Researcher: Which surface of the target does this nanobody cover? The target is a DUF2188 domain-containing protein from a Candidatus Competibacteraceae bacterium.

Target sequence: MKTFEQQYPNLTAWIRMYDGWIAIGRDEMSHSLVRVLSPGGLVWESRKTYKSIDDALADADRAVAAEVATY

Starting nanobody: QVQLVETGGGLVQAGGSLRLSCVASGGTSNILTVGWFRQAPGKERDFVAGISWRNGGTYYQDSVKGRFTISRDNAKNTVYLQMNSLKPEDTAVYYCKANRWDEDDESAVLIVWGRGTLVTVSS

In silico complex, binder last:
């Protein structure tokens, strides 16, 4: 069994190293299943319909990798 | 291909004002967020201000809140940073950054940085 950190290393770094966070489930302002956020606002949000939250988190993990690669 | 060009940097005395512009070209649909970042000599690049394309929400680093205002002009594909009450501590290269979603891959994000504009605030 993999831990969250093993399965989503870029999301883990986002939270621990880059002052970021992740929102799961809709809120007052958005219906997206997953959002990747920073103090400067939205970095990425899910746009697909997903059969599992794991699939959405995998896409979020790739989006964080793309984001931090530009730093 | 999207490009971002910052203008409006320069030398200004403490207490003065500048307005930075970030002009986007080459296809500006699908923007999620545009932000301003700055890098002082010997320091890491820091977030300054951001604006969400969906709802117009604005975000500010605490140290600039009340002094800086981010805004956009959709007709000109331009994001502005109005900087008032400038301090020597605001001296840095200011970068514009855009996060966009990919038209061909709904799961992807595309990130573009501008080349930067220097702001120098003298005492």
């Amino acid at each position: 069994m993999k831990t969250f950190e093993q399965q989503y290393p870029n999301l883990t770094a986002w939270i621990r190293m880059y002052d970021g966070w992740i929102a799961i489930g809709r809120d007052e302002m958005s219906h997206s299943l997953v959002r990747v956020l920073s103090p400067g606002g939205l970095v990425w949000e899910s746009r697909k319909t997903y059969k599992s939250i794991d699939d959405a988190l995998a896409d979020a993990d790739r989006a964080v990798a793309a984001e931090v690669a530009t730093y | 291909q999207v490009q971002l060009v910052e203008t409006g940097g320069g030398l200004v005395q403490a207490g003065g004002s500048l307005r930075l512009s970030c002009v986007a070209s080459g296809g500006t649909s699908n923007i999620l967020t545009v932000g301003w970042f700055r890098q002082a000599p010997g320091k890491e690049r820091d977030f300054v201000a951001g604006i969400s394309w969906r709802n117009g929400g604005t975000y500010y680093q605490d140290s600039v809140k009340g002094r800086f205002t981010i805004s956009r002009d959709n007709a000109k594909n331009t994001v502005y940073l109005q900087m008032n009450s400038l301090k020597p501590e605001d001296t840095a290269v200011y970068y514009c950054k855009a996060n966009r979603w990919d038209e061909d891959d709904e799961s992807a994000v595309l990130i573009v940085w501008g080349r930067g504009t220097l702001v120098t605030v003298s005492s």

Modeller: It covers the target's loop from P39 to L42, the strand from V43 to E45, the basic pair R47 and K48, and a helical face bearing D59, E67 and T70. Numbering runs sequentially along each chain, with no antibody scheme. All structures and binding effects here are computed predictions, not experimental findings.

Researcher: Take W to R at position 101 and V to S at 109, in the binder's CDR3. W101 rests against target R47, and V109 against target W44 and A63. Does this variant bind less well than the start?

Modeller: Yes, it is predicted to bind less well. R101 forms a salt bridge with target E45 but lies against the like-charged R47. S109 has no lasting contact, and binder E106 and S107 lose theirs, though binder L32 gains some. Repulsion and lost hydrophobic packing may both contribute.

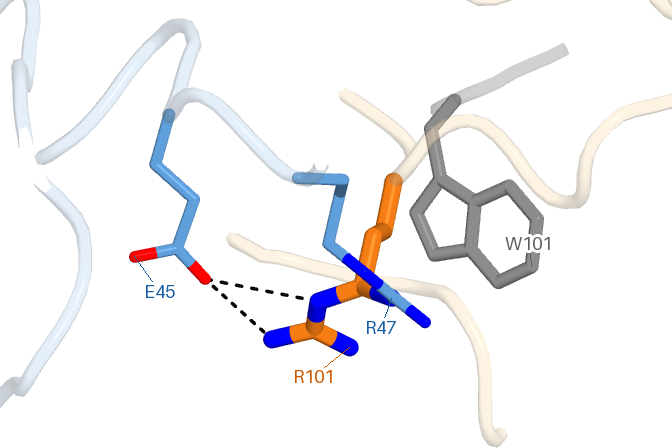
W to R at position 101 beside target E45 and R47, with the old side chain gray, the new one orange and target residues blue. Here and below, any dashes link polar atoms that lie close in one sampled model; the description keeps to bonds found in a majority of the models.

Researcher: N55 in CDR2 grazes target M29, and A108 in CDR3 grazes target W44. Is N to Q at 55 with A to F at 108 likely to harm binding?

Modeller: Yes, likely very harmful. No reliable bound arrangement emerges, so contacts cannot explain it. Either larger side chain might lack room.

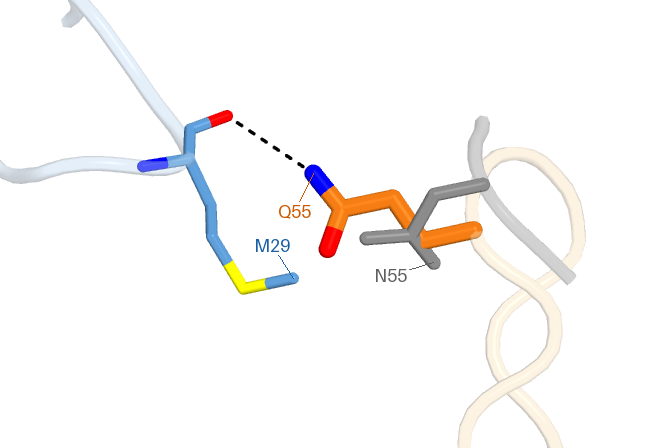
N to Q at position 55, with target M29.

Researcher: Binder Y59, in CDR2, lies on target G40 and G41, and binder E106 on target K48. Is Y to K at 59 with E to A at 106 bad news for binding?

Modeller: Yes, the prediction is very bad news. The binder cannot be placed with confidence. Glycines expose backbone that a flat ring covers well, so losing the ring may matter, as may losing the acid beside K48.

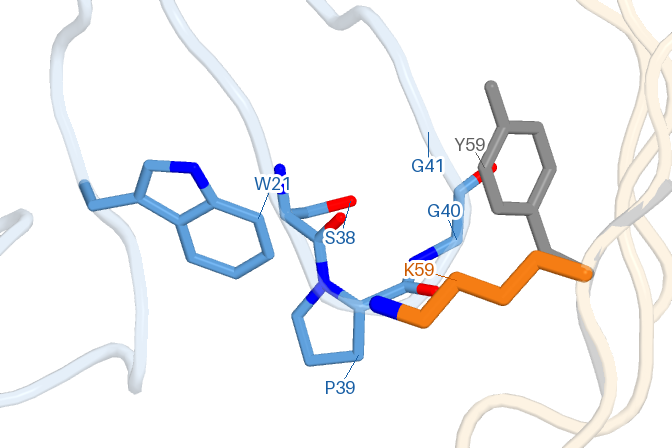
Y to K at position 59, overlaid on the earlier pose near target P39, G40 and G41.

Researcher: D102 in CDR3 only brushes target R47. Does the variant with D to S at 102 bind less well than the start?

Modeller: No, it is predicted to bind better, and becomes the best design so far. S102 makes no persistent contact. Binder L32 gains packing with target L42, and binder W101 with target E45, while packing against target D59 and A63 is lost. The benefit may be indirect, through how CDR3 settles.

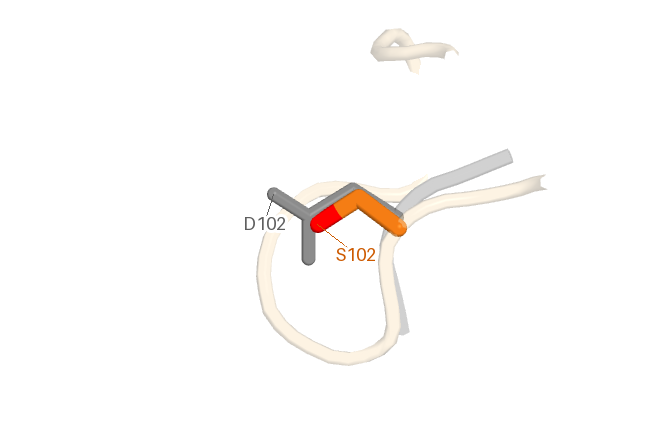
D to S at position 102, with no target residue close enough to draw.

Researcher: Keeping S102, consider G to L at 50 and Y to F at 59. Binder G50 just reaches target G40, next to where Y59 covers both glycines. Is that likely to be harmful?

Modeller: Yes, a large loss is expected. There is no dependable complex to inspect. Leucine may crowd the target loop, or the tyrosine hydroxyl may matter; this pair cannot separate them.

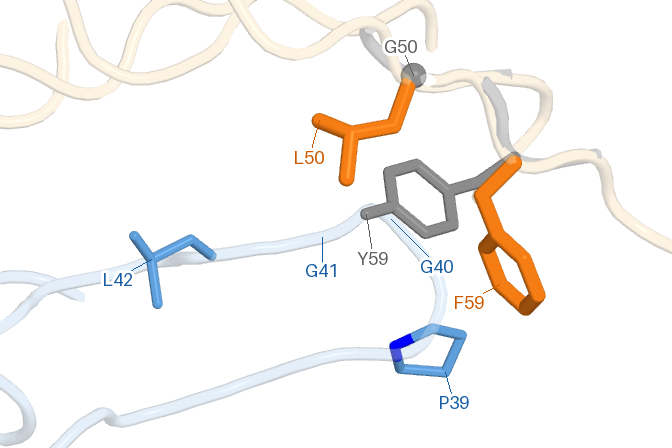
G to L at position 50 and Y to F at 59, overlaid on the earlier pose beside target P39 to L42.

Researcher: Is E to D at 106, where the glutamate leans on target K48, bad news for binding?

Modeller: Yes, predicted binding falls. D106 still meets K48, and binder S107 regains packing on target D59. However, binder R54 loses its hydrogen bond to target S30, and binder N55 its packing on target M29. The shorter acid may shift how the whole binder sits.

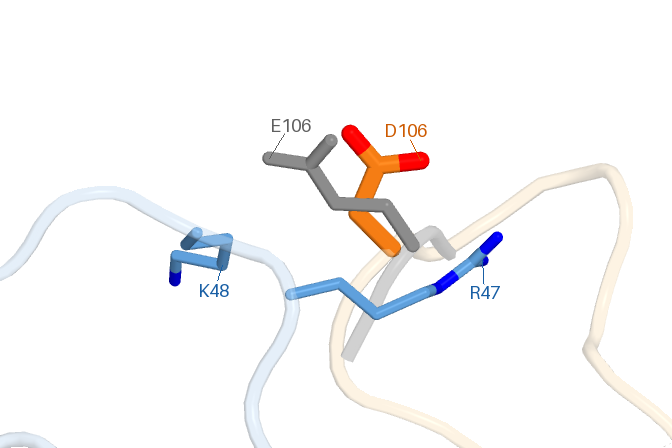
E to D at position 106, with target R47 and K48.

Researcher: Now pair E to D at 106 with W to Y at 101, whose tryptophan lies against target E45 and R47. Does this bind less well than the best design so far?

Modeller: Yes, less well in the prediction. Y101 keeps the R47 contact and hydrogen-bonds to the E45 backbone, and D106 stays on target K48, but binder N55 leaves target M29. Since D106 is unfavorable alone, tyrosine's own effect is unclear.

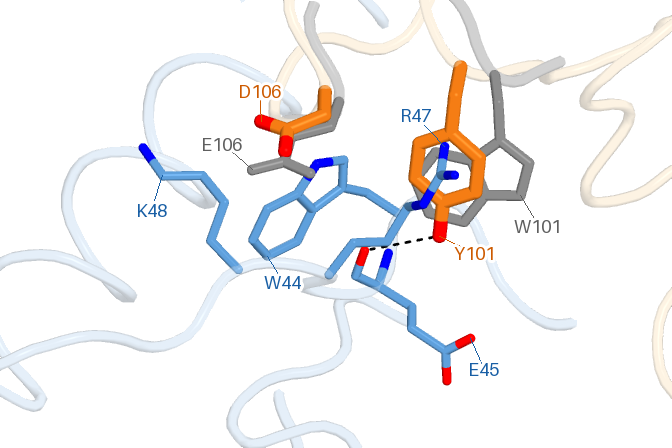
W to Y at position 101 and E to D at 106, with target W44, E45, R47 and K48.

Researcher: Is W to R at 101 with V to T at 109 likely to be harmful? The tryptophan covers target E45 and R47, and the valine touches target W44.

Modeller: Yes, likely severely harmful. No trustworthy binding geometry appears. This is again arginine at 101 combined with a more polar residue at 109, so either could be responsible.

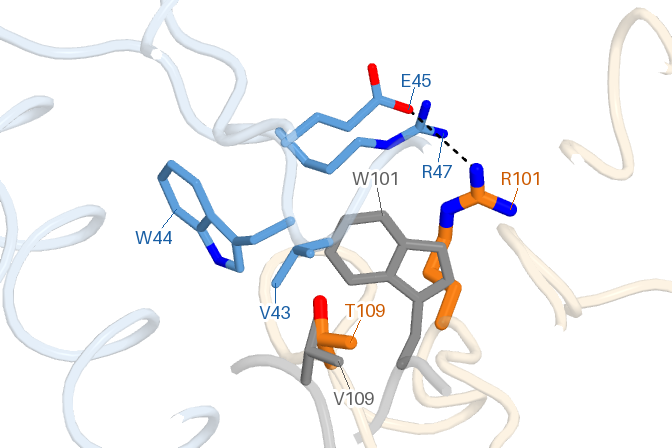
W to R at position 101 and V to T at 109, with target V43, W44, E45 and R47.

Researcher: Binder N55 sits against target M29, and binder Y59 over the target's glycines. Is N to R at 55 with Y to M at 59 bad news?

Modeller: Yes, very bad news for modelled binding. The binder's placement becomes uncertain. Flexible methionine may be a poor substitute for a flat ring, though the long, charged arginine could also interfere.

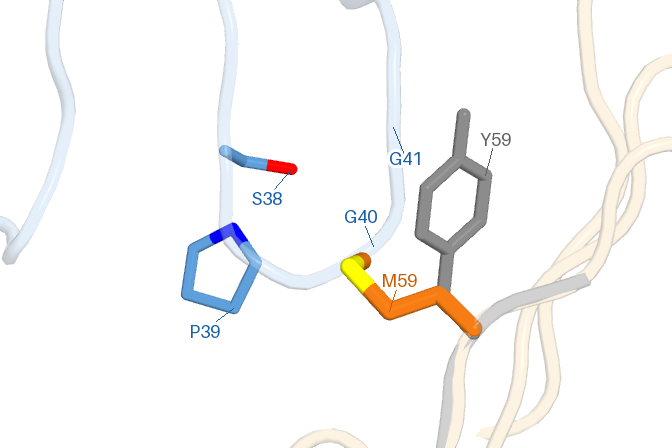
Y to M at position 59, overlaid on the earlier pose beside target S38 to G41.

Researcher: Binder S107 hydrogen-bonds to target D59 and, through its backbone, to target W44. Does S to F at 107, with W to D at 101 over target E45 and R47, weaken binding?

Modeller: Yes, predicted binding is far weaker, with no convincing bound arrangement. Aspartate would put an acid near E45 and remove a broad ring, while phenylalanine would bring bulk to a polar site. Both are plausible costs.

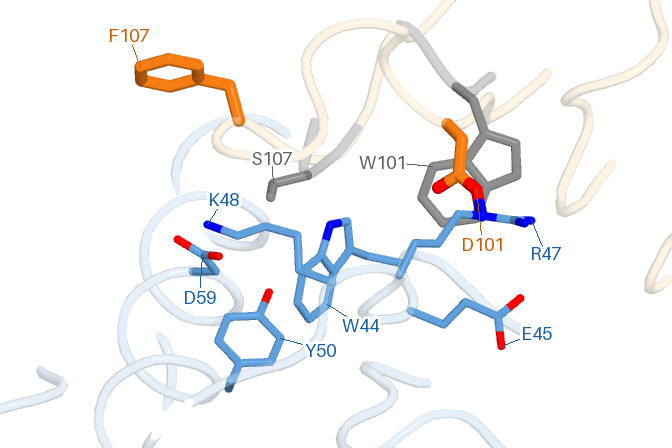
W to D at position 101 and S to F at 107, with target W44, E45, R47 and D59.

Researcher: Is S to N at 107 alone, at that same site by target W44 and D59, likely to be harmful?

Modeller: Yes, likely harmful. N107 keeps both bonds, adds others to target Y50 and the R47 backbone, and touches target K48. Meanwhile binder E106 leaves K48, and binder R54 loses target S30. The added hydrogen bonds may not repay the cost of displacing water and neighbors.

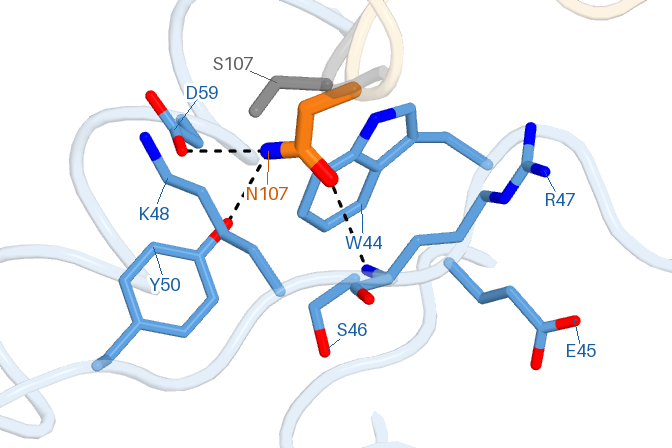
S to N at position 107, with target W44, R47, K48, Y50 and D59.

Researcher: Is N to S at 55, shortening the residue against target M29, bad news?

Modeller: Yes, binding is expected to weaken. S55 has no stable contact, and the bond from binder R54 to target S30 disappears. Serine may be too short to support this edge of the interface.

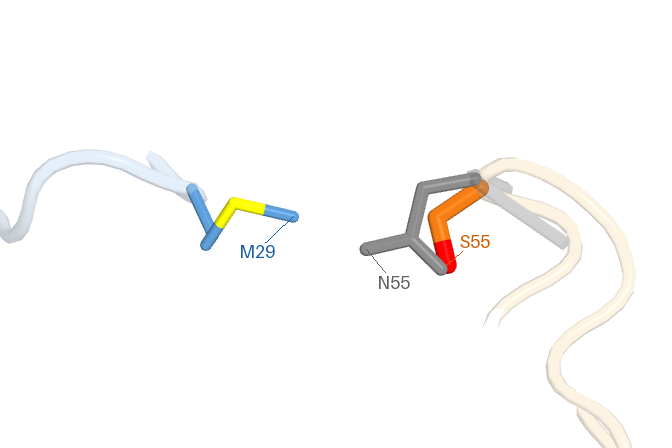
N to S at position 55, with target M29.

Researcher: Binder N99 hydrogen-bonds to target E67 and the V43 backbone. Does a variant with N to I at 99, plus Y to R at 59 over the target's glycines, bind less well?

Modeller: Yes, far less well by prediction, and it finds no well-defined position. Isoleucine cannot make side-chain hydrogen bonds, and arginine lacks tyrosine's ring, so either loss could account for it.

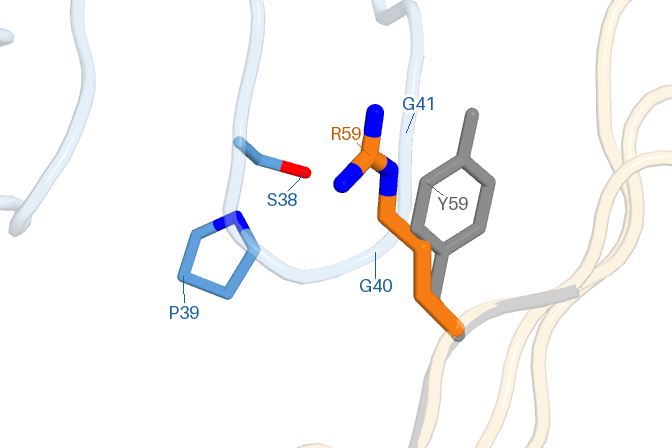
Y to R at position 59, overlaid on the earlier pose beside target S38 to G41.

Researcher: L32 in CDR1 contacts target L42 and W44. Is L to F at 32 likely to be harmful?

Modeller: No, likely beneficial, and F32 joins S102 in the best design so far. The ring lies on target L42 and V43, while binder W101 picks up target W44. The larger hydrophobic group probably fits this patch better. The contacts with target S30 and M29 vanish here too, so losing them is not a sufficient explanation for earlier setbacks.

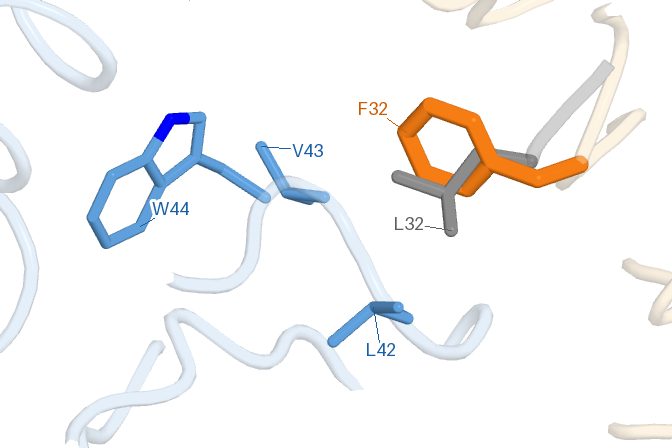
L to F at position 32, with target L42, V43 and W44.

Researcher: Binder K97 forms a salt bridge with target E67. Is K to T at 97, with Y to K at 59 over the target's glycines, bad news?

Modeller: Yes, the computed loss is large, and no credible complex forms. Threonine cannot replace the charge pair, but the ring at 59 goes too, so the salt bridge's share is unknown.

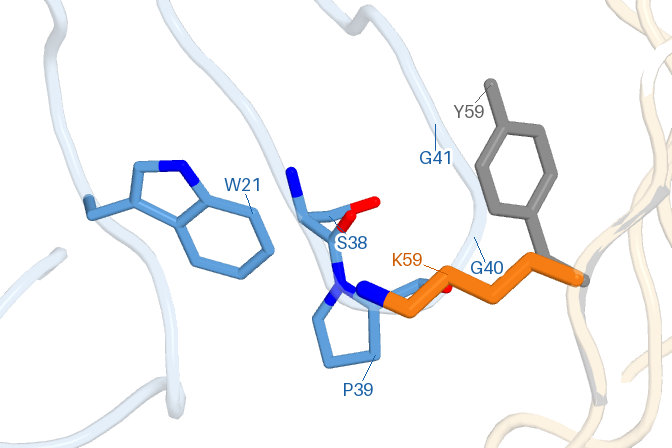
Y to K at position 59, overlaid on the earlier pose near target W21 and S38 to G41.

Researcher: Does Y to F at 59 alone, on target G40 and G41, bind less well than the best design so far?

Modeller: Yes, it is predicted to bind far less well. F59 still covers both glycines, so the contacts do not explain the drop. Only the hydroxyl is removed, which suggests that a ring alone is not enough here.

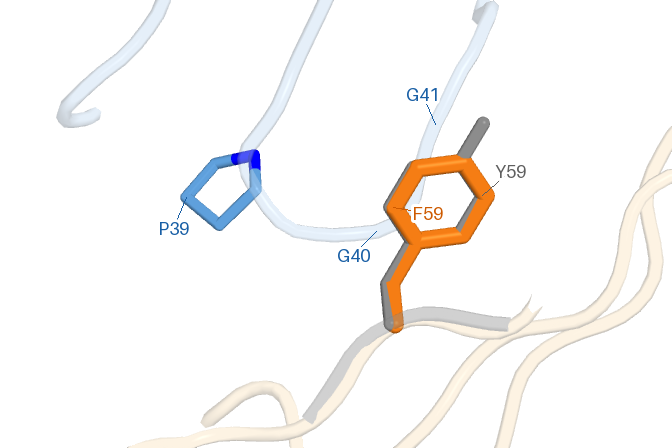
Y to F at position 59, with target P39, G40 and G41.

Researcher: S52 in CDR2 has no consistent target contact, and I111 in CDR3 rests on target E67 and T70. Is S to D at 52 with I to V at 111 likely to be harmful?

Modeller: No, likely beneficial, and both are carried forward. D52 also has no regular partner, and V111 touches the same two helix residues. The contacts leave the gain unexplained, and neither mutation can take sole credit.

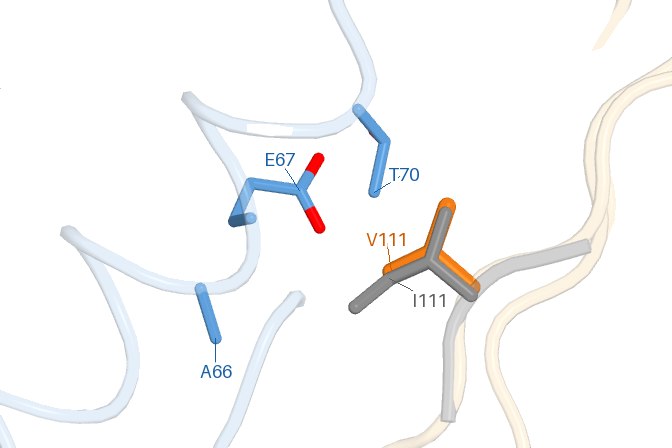
I to V at position 111, with target A66, E67 and T70.

Researcher: Binder T33 hydrogen-bonds to the backbone of target L42, and the backbone of binder S107 to target W44. Is T to N at 33 with S to N at 107 bad news?

Modeller: No, neither good nor bad in the prediction, and the pair is not kept. N33 bonds to the backbone of target G40 instead. N107 keeps W44 and again reaches target R47, K48, Y50 and D59. The mutations may offset each other, or the intervening changes may make N107 more tolerable.

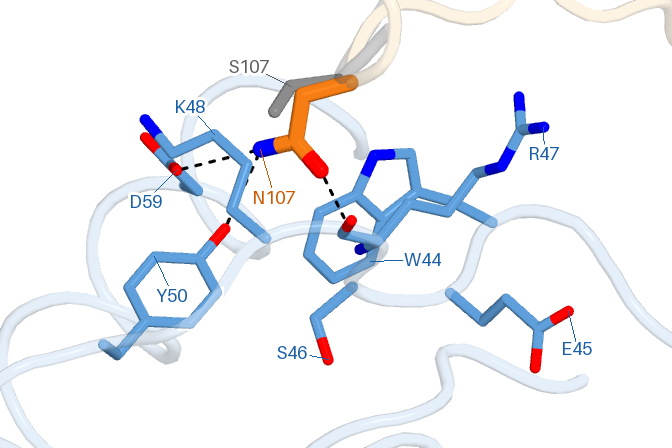
S to N at position 107, with target W44, R47, K48, Y50 and D59.

Researcher: Which design is best overall?

Modeller: The one with L to F at 32, S to D at 52, D to S at 102 and I to V at 111. It is predicted to bind far better than the start, with a confidently modelled interface.

Its sequence: QVQLVETGGGLVQAGGSLRLSCVASGGTSNIFTVGWFRQAPGKERDFVAGIDWRNGGTYYQDSVKGRFTISRDNAKNTVYLQMNSLKPEDTAVYYCKANRWSEDDESAVLVVWGRGTLVTVSS

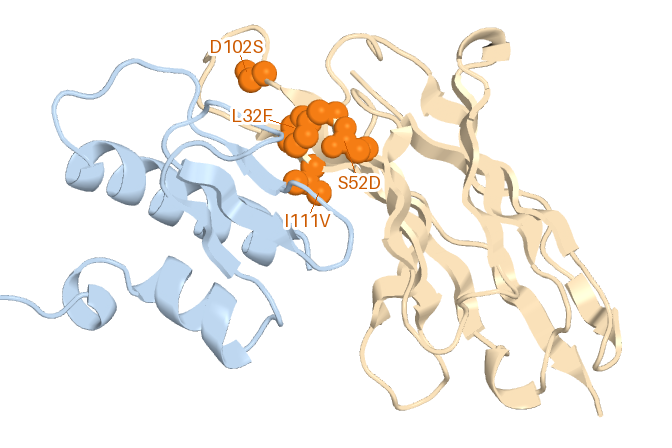
The final complex, with the target pale blue, the binder pale orange and side chains that differ from the start as orange spheres.

Researcher: What does this target want from a binder?

Modeller: The predictions favor aromatic cover for the target's loop and strand. The clearest preferences are tyrosine at 59, hydroxyl included, over target P39 to G41, and phenylalanine at 32 on target L42 and V43. Binder F47 also covers the loop, W101 spans target W44, E45 and R47, and hydrophobic V109 meets target W44.

Polar groups surround that packing. Binder T33 and N99 bond to target backbone, binder R54 pairs with target E45, and binder K97 and N99 engage target E67. Binder V111 and W113 cover the helix end around target T70. These roles rest on modelled contacts or paired mutations, so their individual worth is less certain.

Single mutations favor serine over aspartate at 102, glutamate over aspartate at 106, serine over asparagine at 107, and asparagine over serine at 55, while D52 and V111 are favored as a pair. The predictions argue against replacing Y59, against adding hydrogen bonds for their own sake and, more tentatively, against a charge at 101 or a polar residue at 109.